Target, the putative HNH nuclease YajD from Paenibacillaceae (possibly one domain of it): MAIKKICNKSGCNALVDAGVRFCDKHIEQEQVNKKERNKHYDMYRRDEKSKAFYISKEWKALRTIVRARFRGLCSACLKVKRIRAGYICDHIIPIKVRWELRLEESNLQYLCIECHNTKTAEDKRRYGI

Starting design, a 63-residue minibinder: QNRFFQAYRRYERKLQRLLKRNPGDMTEEEMLEIIEKNYPDFEAELKKYEDEEDEFEDELLFQ

Predicted complex (target, then binder):
């Protein structure tokens, strides 16, 4: 017969068998908490990988090539014959979706802030990111 | 203020003035050619502020 102990949840006095960490009431909360911790860890790991990429020499060289190709203009605005300075080199398919395309020049465009914000919102809907 | 951003804002104003002086419908290629002829050194100018470009990019991508 297992010795009883108190539930590990702070402020809970429920008794459980030794070797069990949480009472029935708090086991559901612990499962939710575990899922949230795993989600945060996965997001952190993806963010670190992306940050390392954007400081790489390969990225900075390619960014320069793409900017020069469009003479520093927003390529989306240029398609509708509007002249807007581009401020950021943007992945058409985000690197979170297709990492292998991160250095493909055909997957890059140069965007102004407004177009980048619009495209980012569209990517969130399209890819669930 | 970020000097990369300020250099870009000056460039945009110059381009807008340049293209107003050329009325009529131009193709993308024609616009890019006129820009290259008039501002061939813009890329070298921006290169001087690469660290500030990196900061600006980081703010946009990771805020």
């Amino acid at each position: 017969m297992a010795i009883k102990k108190i539930c590990n949840k702070s402020g809970c006095n429920a008794l459980v068998d030794a070797g069990v960490r949480f009472c029935d009431k708090h086991i559901e909360q612990e499962q939710v908490n575990k899922k949230e911790r795993n989600k945060h860890y996965d997001m952190y790991r993806r963010d670190e990988k992306s940050k390392a990429f954007y400081i790489s020499k390969e990225w900075k060289a390619l960014r320069t090539i793409v900017r020069a190709r469009f003479r520093g203009l927003c390529s989306a605005c240029l398609k509708v014959k509007r002249i807007r300075a581009g401020y950021i080199c943007d992945h058409i398919i985000p690197i979170k979706v297709r990492w292998e395309l991160r250095l493909e020049e055909s997957n890059l465009q140069y965007l102004c802030i407004e177009c980048h914000n619009t495209k980012t919102a569209e990517d969130k809907r399209r890819y669930g990111i | 203020q970020n000097r990369f951003f300020q250099a870009y804002r000056r460039y945009e104003r110059k381009l807008q003035r340049l293209l107003k002086r050329n009325p009529g419908d131009m193709t993308e290629e024609e616009m890019l050619e006129i820009i290259e002829k008039n501002y061939p050194d813009f890329e070298a100018e921006l290169k001087k502020y690469e660290d500030e470009e990196d900061e600006f990019e980081d703010e946009l991508l990771f805020q």

The site combines a positively charged helical face (target K60, R63 and R67), loops carrying target R71, L73 and I83 to G86, and aromatic and aliphatic surface around target Y54, Y87 and I88. The binder lays two helices across it. All structures and binding effects here are computed estimates, still to be confirmed by experiment. Each trial is compared with the template, the best design so far.

Q: What does M31L, in the binder's second helix, do?

A: Predicted binding is improved. M31 packs against target L78 and K81, whereas leucine meets target I83. Binder L32 also loses its packing on target F70 and L78. The branched side chain may fit this nonpolar edge better than flexible methionine. M31L enters the template.

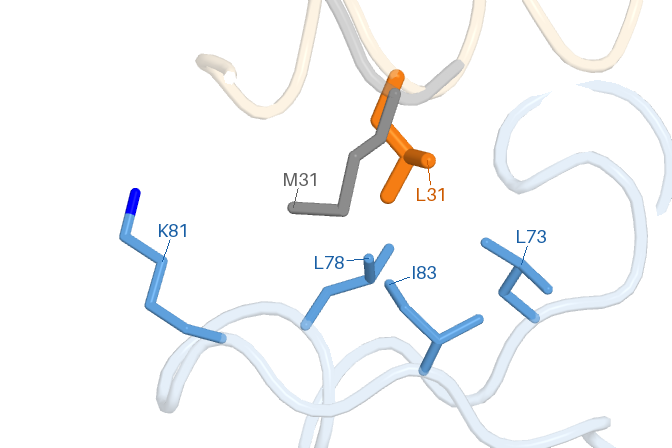
M31L near target L78, K81 and I83, with the old side chain gray, the new one orange and the target's residues blue. The close-ups each come from a single predicted structure, whose polar contacts are dashed; the description keeps to bonds found in a majority of the models.

Q: What follows from E12Q, in the first helix?

A: This design ranks worse. Glutamine still rests on target A85 but, being neutral, cannot keep the salt bridge to target R84. Binder E50 also loses its bridge to target R63. Weaker charge pairing is a plausible cause, and E12 stays.

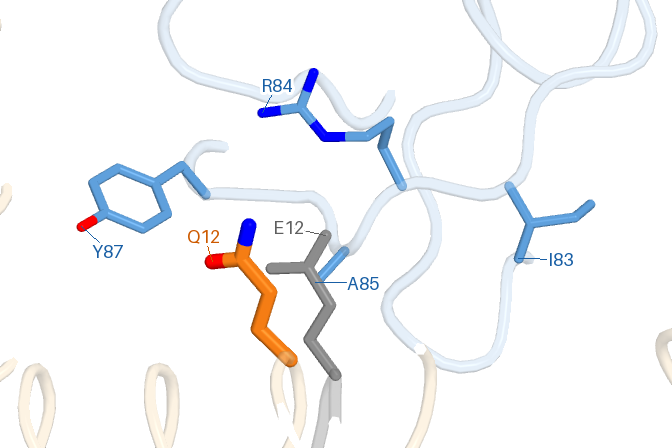
E12Q beside target R84 and A85.

Q: How does R9L+L60Y, one change in each helix, fare?

A: It is a poorer predicted binder and is set aside. Binder position 9 only grazes target Y87 with either side chain. Tyrosine at 60 keeps target I88 and trades H116 for I113, while binder Y8 loses its hydrogen bond and packing with target Y110. Neither change can be blamed individually.

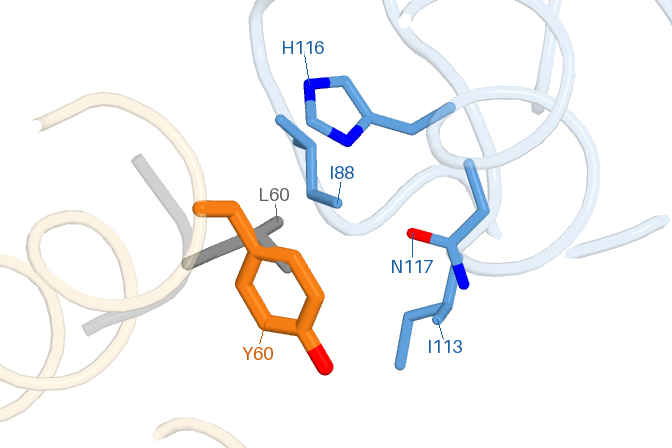
L60Y among target I88, I113, H116 and N117.

Q: What about L61Y, at the end of the second helix?

A: Predicted binding is greatly reduced. Tyrosine keeps leucine's packing on target Y54 and I88 and adds a hydrogen bond to the backbone of target C89. However, binder E57 stops packing on target W59, and binder L60 leaves target H116. The larger ring may displace its neighbours, costing more than the new bond returns. L61 remains.

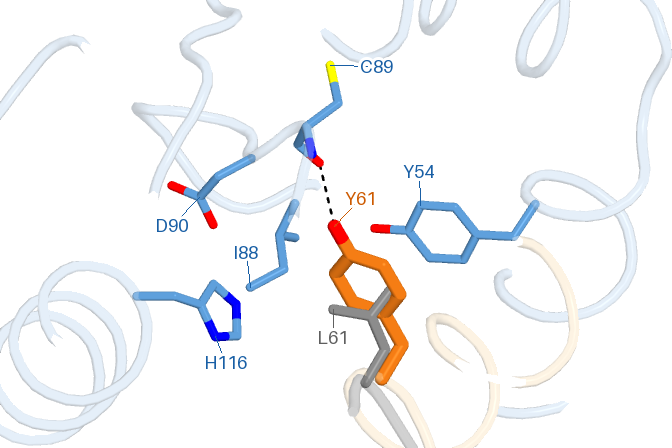
L61Y with target Y54, I88 and C89.

Q: What happens with Y8S+L60Y?

A: The predicted effect is positive. Binder Y8 packs on target R67, A85 to Y87 and Y110, with hydrogen bonds to the G86 backbone and Y110; serine touches only Y87. Meanwhile, binder Y60 covers target I88, I113 and H116 and hydrogen-bonds to N117. Binder F42 gains target R71, and binder K47 bonds to target T64. Removing one ring may let the helices settle while the other adds coverage, though neither change is tested alone. Both are carried forward.

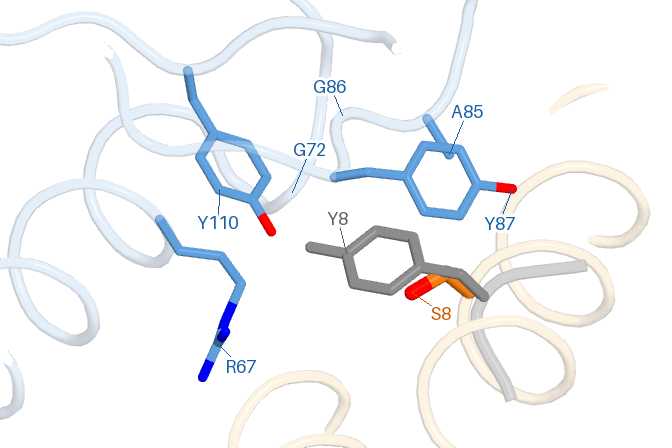
Y8S facing target R67, G86, Y87 and Y110.

Q: Does F42Y, midway along the second helix, make a difference?

A: Predicted binding is essentially unchanged. Both rings lie against target R71 and G72, and the added hydroxyl finds no partner on the target. The template keeps F42.

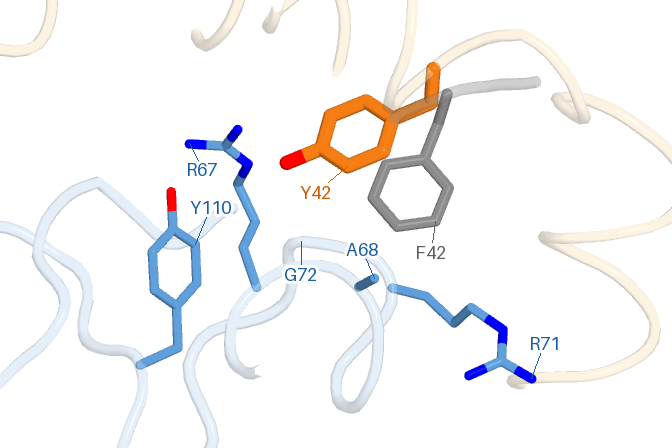
F42Y next to target R71 and G72.

Q: How does the binder respond to E12Q+E57Q?

A: The variant is inferior by the score. Binder Q12 hydrogen-bonds to the backbone of target A85, and Q57 packs on target W59 and hydrogen-bonds to R63. Yet the salt bridges from these positions to target R84 and R63 are gone, as is the one from binder E50 to R63. Neutral amides seem incomplete substitutes on this basic surface, so both glutamates stay.

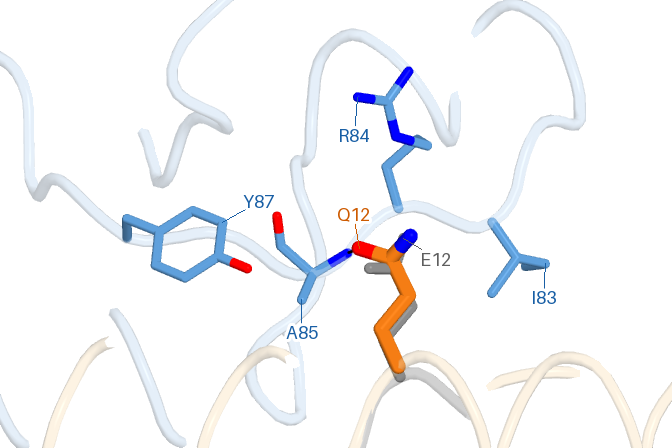
E12Q near target I83, R84 and A85.

Q: What comes of E43V+E57P, both in the second helix?

A: The pair ranks far worse and is dropped. Valine gives up E43's packing on target T64 and its salt bridge to R67. Proline loses the bridge to target R63 and meets Y54, I88 and H116 as the pose shifts. Binder E12 also parts from target R84. Lost charges and proline's tendency to disrupt helices could both contribute.

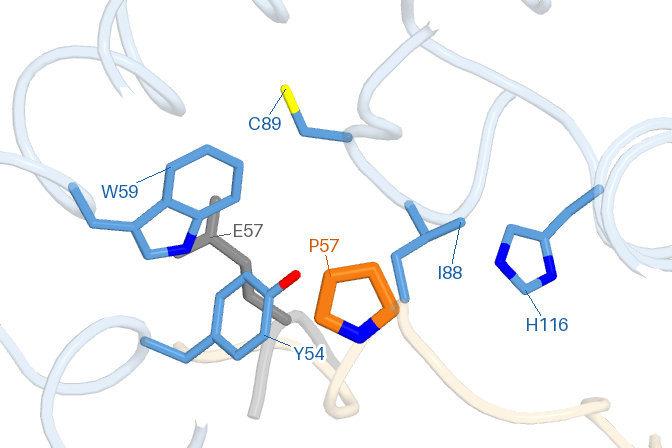
E57P with target Y54, I88 and H116, the old binder laid onto the new pose.

Q: And F4L+F5L, at the start of the first helix?

A: The predicted effect is strongly negative. Binder position 4 makes only glancing contact either way, and position 5 still packs on target Y87. Farther off, binder E43 loses its packing on target T64, and binder L46 on target R67. The local contacts do not explain so large a drop; the rings may help seat the helices. Both phenylalanines remain.

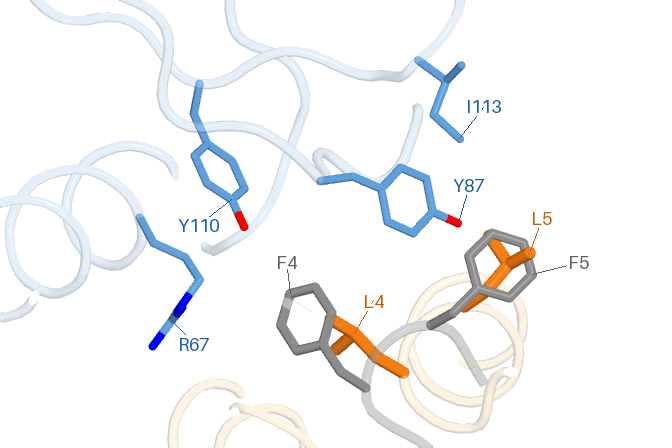
F4L+F5L near target R67, Y87 and Y110.

Q: Where does R9K, in the first helix, leave the design?

A: It ranks about the same. Lysine preserves the positive charge and, like arginine, merely brushes target Y87. Binder F62 loses contact with target Y54 at no evident cost. R9 is retained.

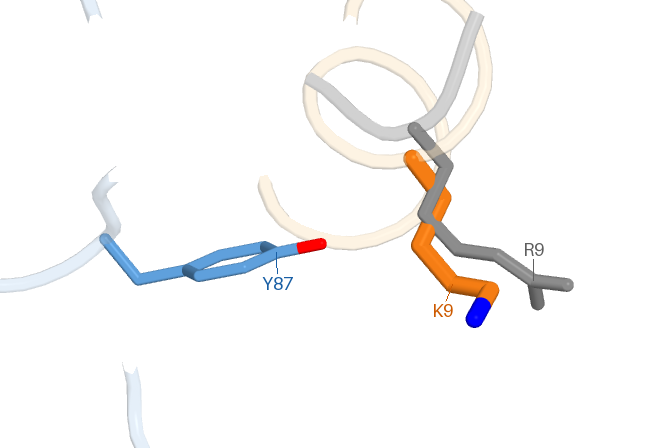
R9K beside target Y87.

Q: What is the result of S8F+R9W?

A: This is a poorer predicted binder, so the template stands. Binder F8 spreads over target R67, G72, A85 to Y87 and Y110, while W9 hardly reaches Y87. The contacts of binder F42 with target R71 and binder K47 with target T64, which arrived with Y8S+L60Y, disappear. That fits a ring at 8 holding the second helix away, although W9 may share responsibility.

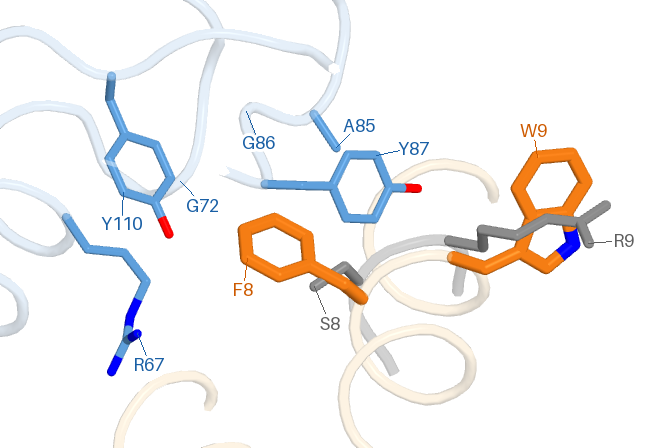
S8F+R9W with target R67, G72, Y87 and Y110.

Q: How does D54F+Y60Q, late in the second helix, compare?

A: Predicted binding is reduced. Binder D54 forms salt bridges with target K60 and R63; phenylalanine instead packs on target Y87 and I88, with a backbone hydrogen bond to R63. Binder Q60 abandons the tyrosine's patch around target I88 and I113 and scarcely reaches T120. The new packing apparently cannot replace both charge pairing and aromatic coverage. Neither change is kept.

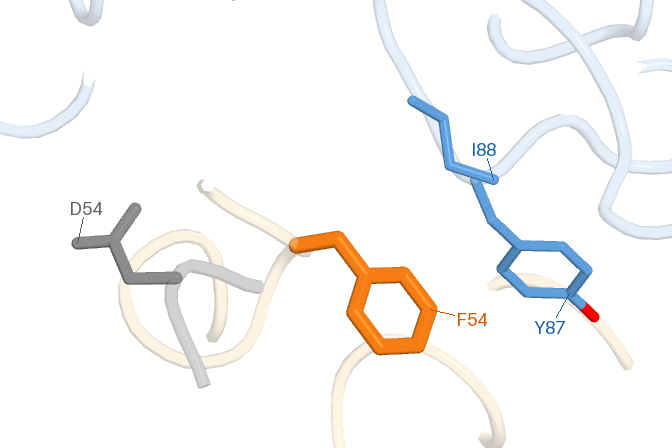
D54F against target Y87 and I88, the old binder laid onto the new pose.

Q: What does L32D+L46V, in the second helix, bring?

A: This design is superior by the score. Binder L32 only packs against target R71, whereas aspartate forms a salt bridge with it. The smaller V46 keeps leucine's contact with target R67. In the first helix, binder F4, Y11 and L15 gain packing on target Y87, L73 and I83 respectively, though binder E36 and F42 stop packing on R71. The new charge pair is an appealing explanation, but it is not isolated from L46V. Both join the template.

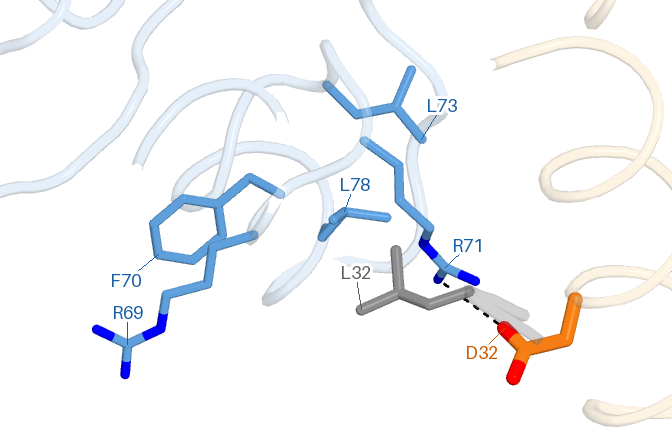
L32D near target F70, R71 and L73.

Q: What happens with E12Q+E53D?

A: It ranks far worse, and no reliable pose is predicted. In the template, binder E12 pairs with target R84, and binder E53 bridges target R63 and R67. Aspartate keeps the charge but may be too short for that span. Without a trustworthy structure, this remains conjecture. The template is unaltered.

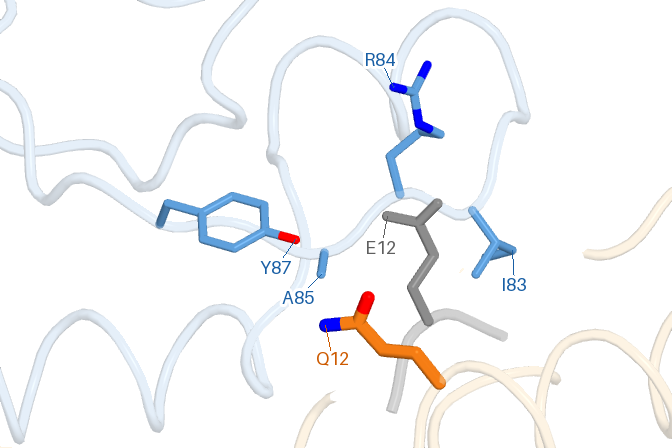
E12Q near target R84 and A85, the variant laid onto the earlier design's pose.

Q: And if the pair is E12Q+L61A?

A: Predicted binding is about unchanged. Binder Q12 loses the salt bridge to target R84 but retains its packing and the hydrogen bond to the A85 backbone. Binder A61 lets go of target Y54, and binder Y60 leaves target I88. The contacts do not explain why these losses are tolerated, but the value of E12's charge seems to depend on context. Neither change is adopted.

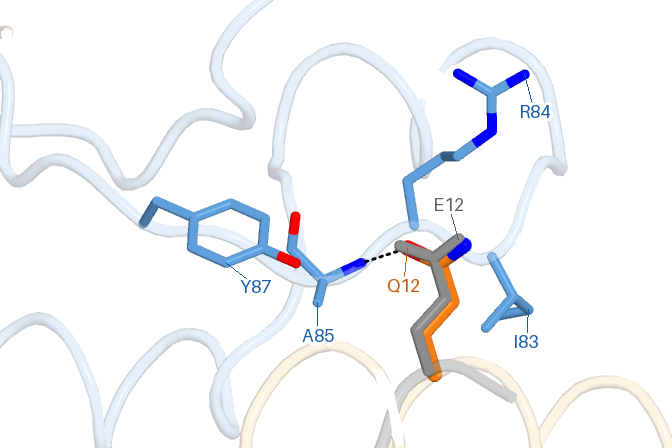
E12Q alongside target R84, A85 and Y87.

Q: What about F4V+F62H, at opposite ends of the binder?

A: The predicted effect is sharply negative. Valine loses F4's hold on target Y87. In the terminal loop, histidine keeps target K51 and Y54 but loses S50, and binder Y39 no longer hydrogen-bonds to the backbone of target A68. Either end may need a large nonpolar ring, so both phenylalanines stay.

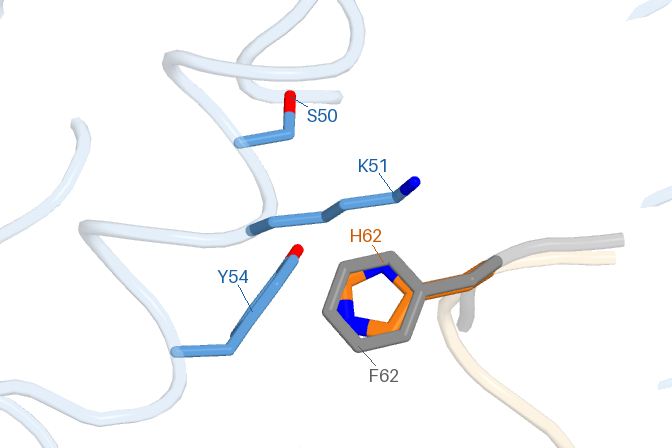
F62H beside target S50, K51 and Y54.

Q: How does Q16D+Y60E, one change in each helix, turn out?

A: It ranks worse and is not kept. The shorter aspartate loses Q16's hydrogen bond to the backbone of target I83. Binder E60 gives up tyrosine's packing on target I88 and I113, and the pose shifts. Added negative charge appears unhelpful where it replaces such contacts without finding a basic partner.

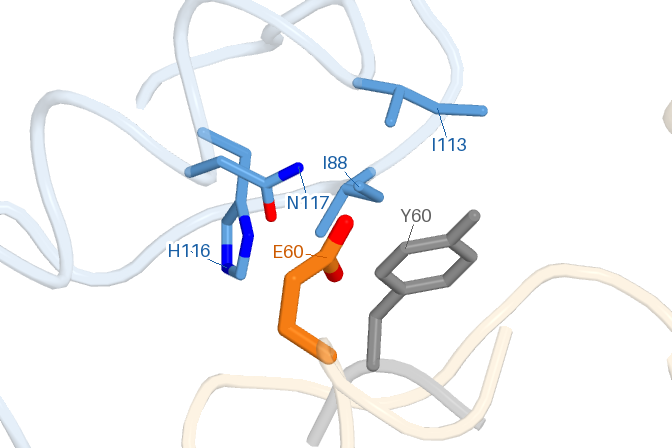
Y60E among target I88, I113 and N117.

The best design overall carries Y8S+M31L+L32D+L46V+Y60 in place of L60. It is a far better predicted binder than the start, with a confidently modelled interface.

Final design: QNRFFQASRRYERKLQRLLKRNPGDMTEEELDEIIEKNYPDFEAEVKKYEDEEDEFEDEYLFQ

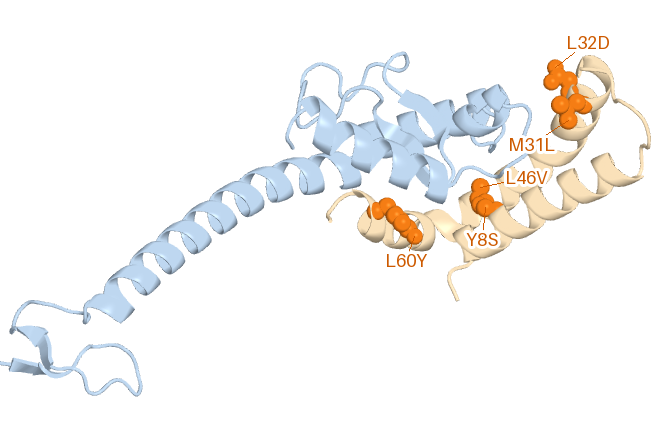
The whole final complex, with the target pale blue, the binder pale orange and the side chains that differ from the start as orange spheres.

For this target, the predictions favor acidic side chains placed against its basic ones. Binder D32 and E36 meet target R71, while binder E43, E50, E53, D54 and E57 line target K60, R63 and R67. Binder E12 pairs with target R84, although glutamine is tolerated there in one combination.

Around these charges, they favor aromatic packing: binder F4, F5 and F56 on target Y87, binder Y60 on target I88 and I113, and binder F62 by target Y54. Aliphatic binder L15, L19 and I35 cover target L73 and I83, with leucine preferred to methionine at binder position 31. Binder Y11, Q16 and Y39 supply hydrogen bonds to the target's backbone. Small serine at binder position 8 does well alongside Y60.

The predictions disfavor tyrosine at binder position 61. With less certainty, because the changes come in pairs, they also argue against restoring a ring at 8, replacing the terminal phenylalanines, putting glutamine or glutamate at 60, introducing proline at 57, and shortening or neutralizing the second helix's acidic side chains.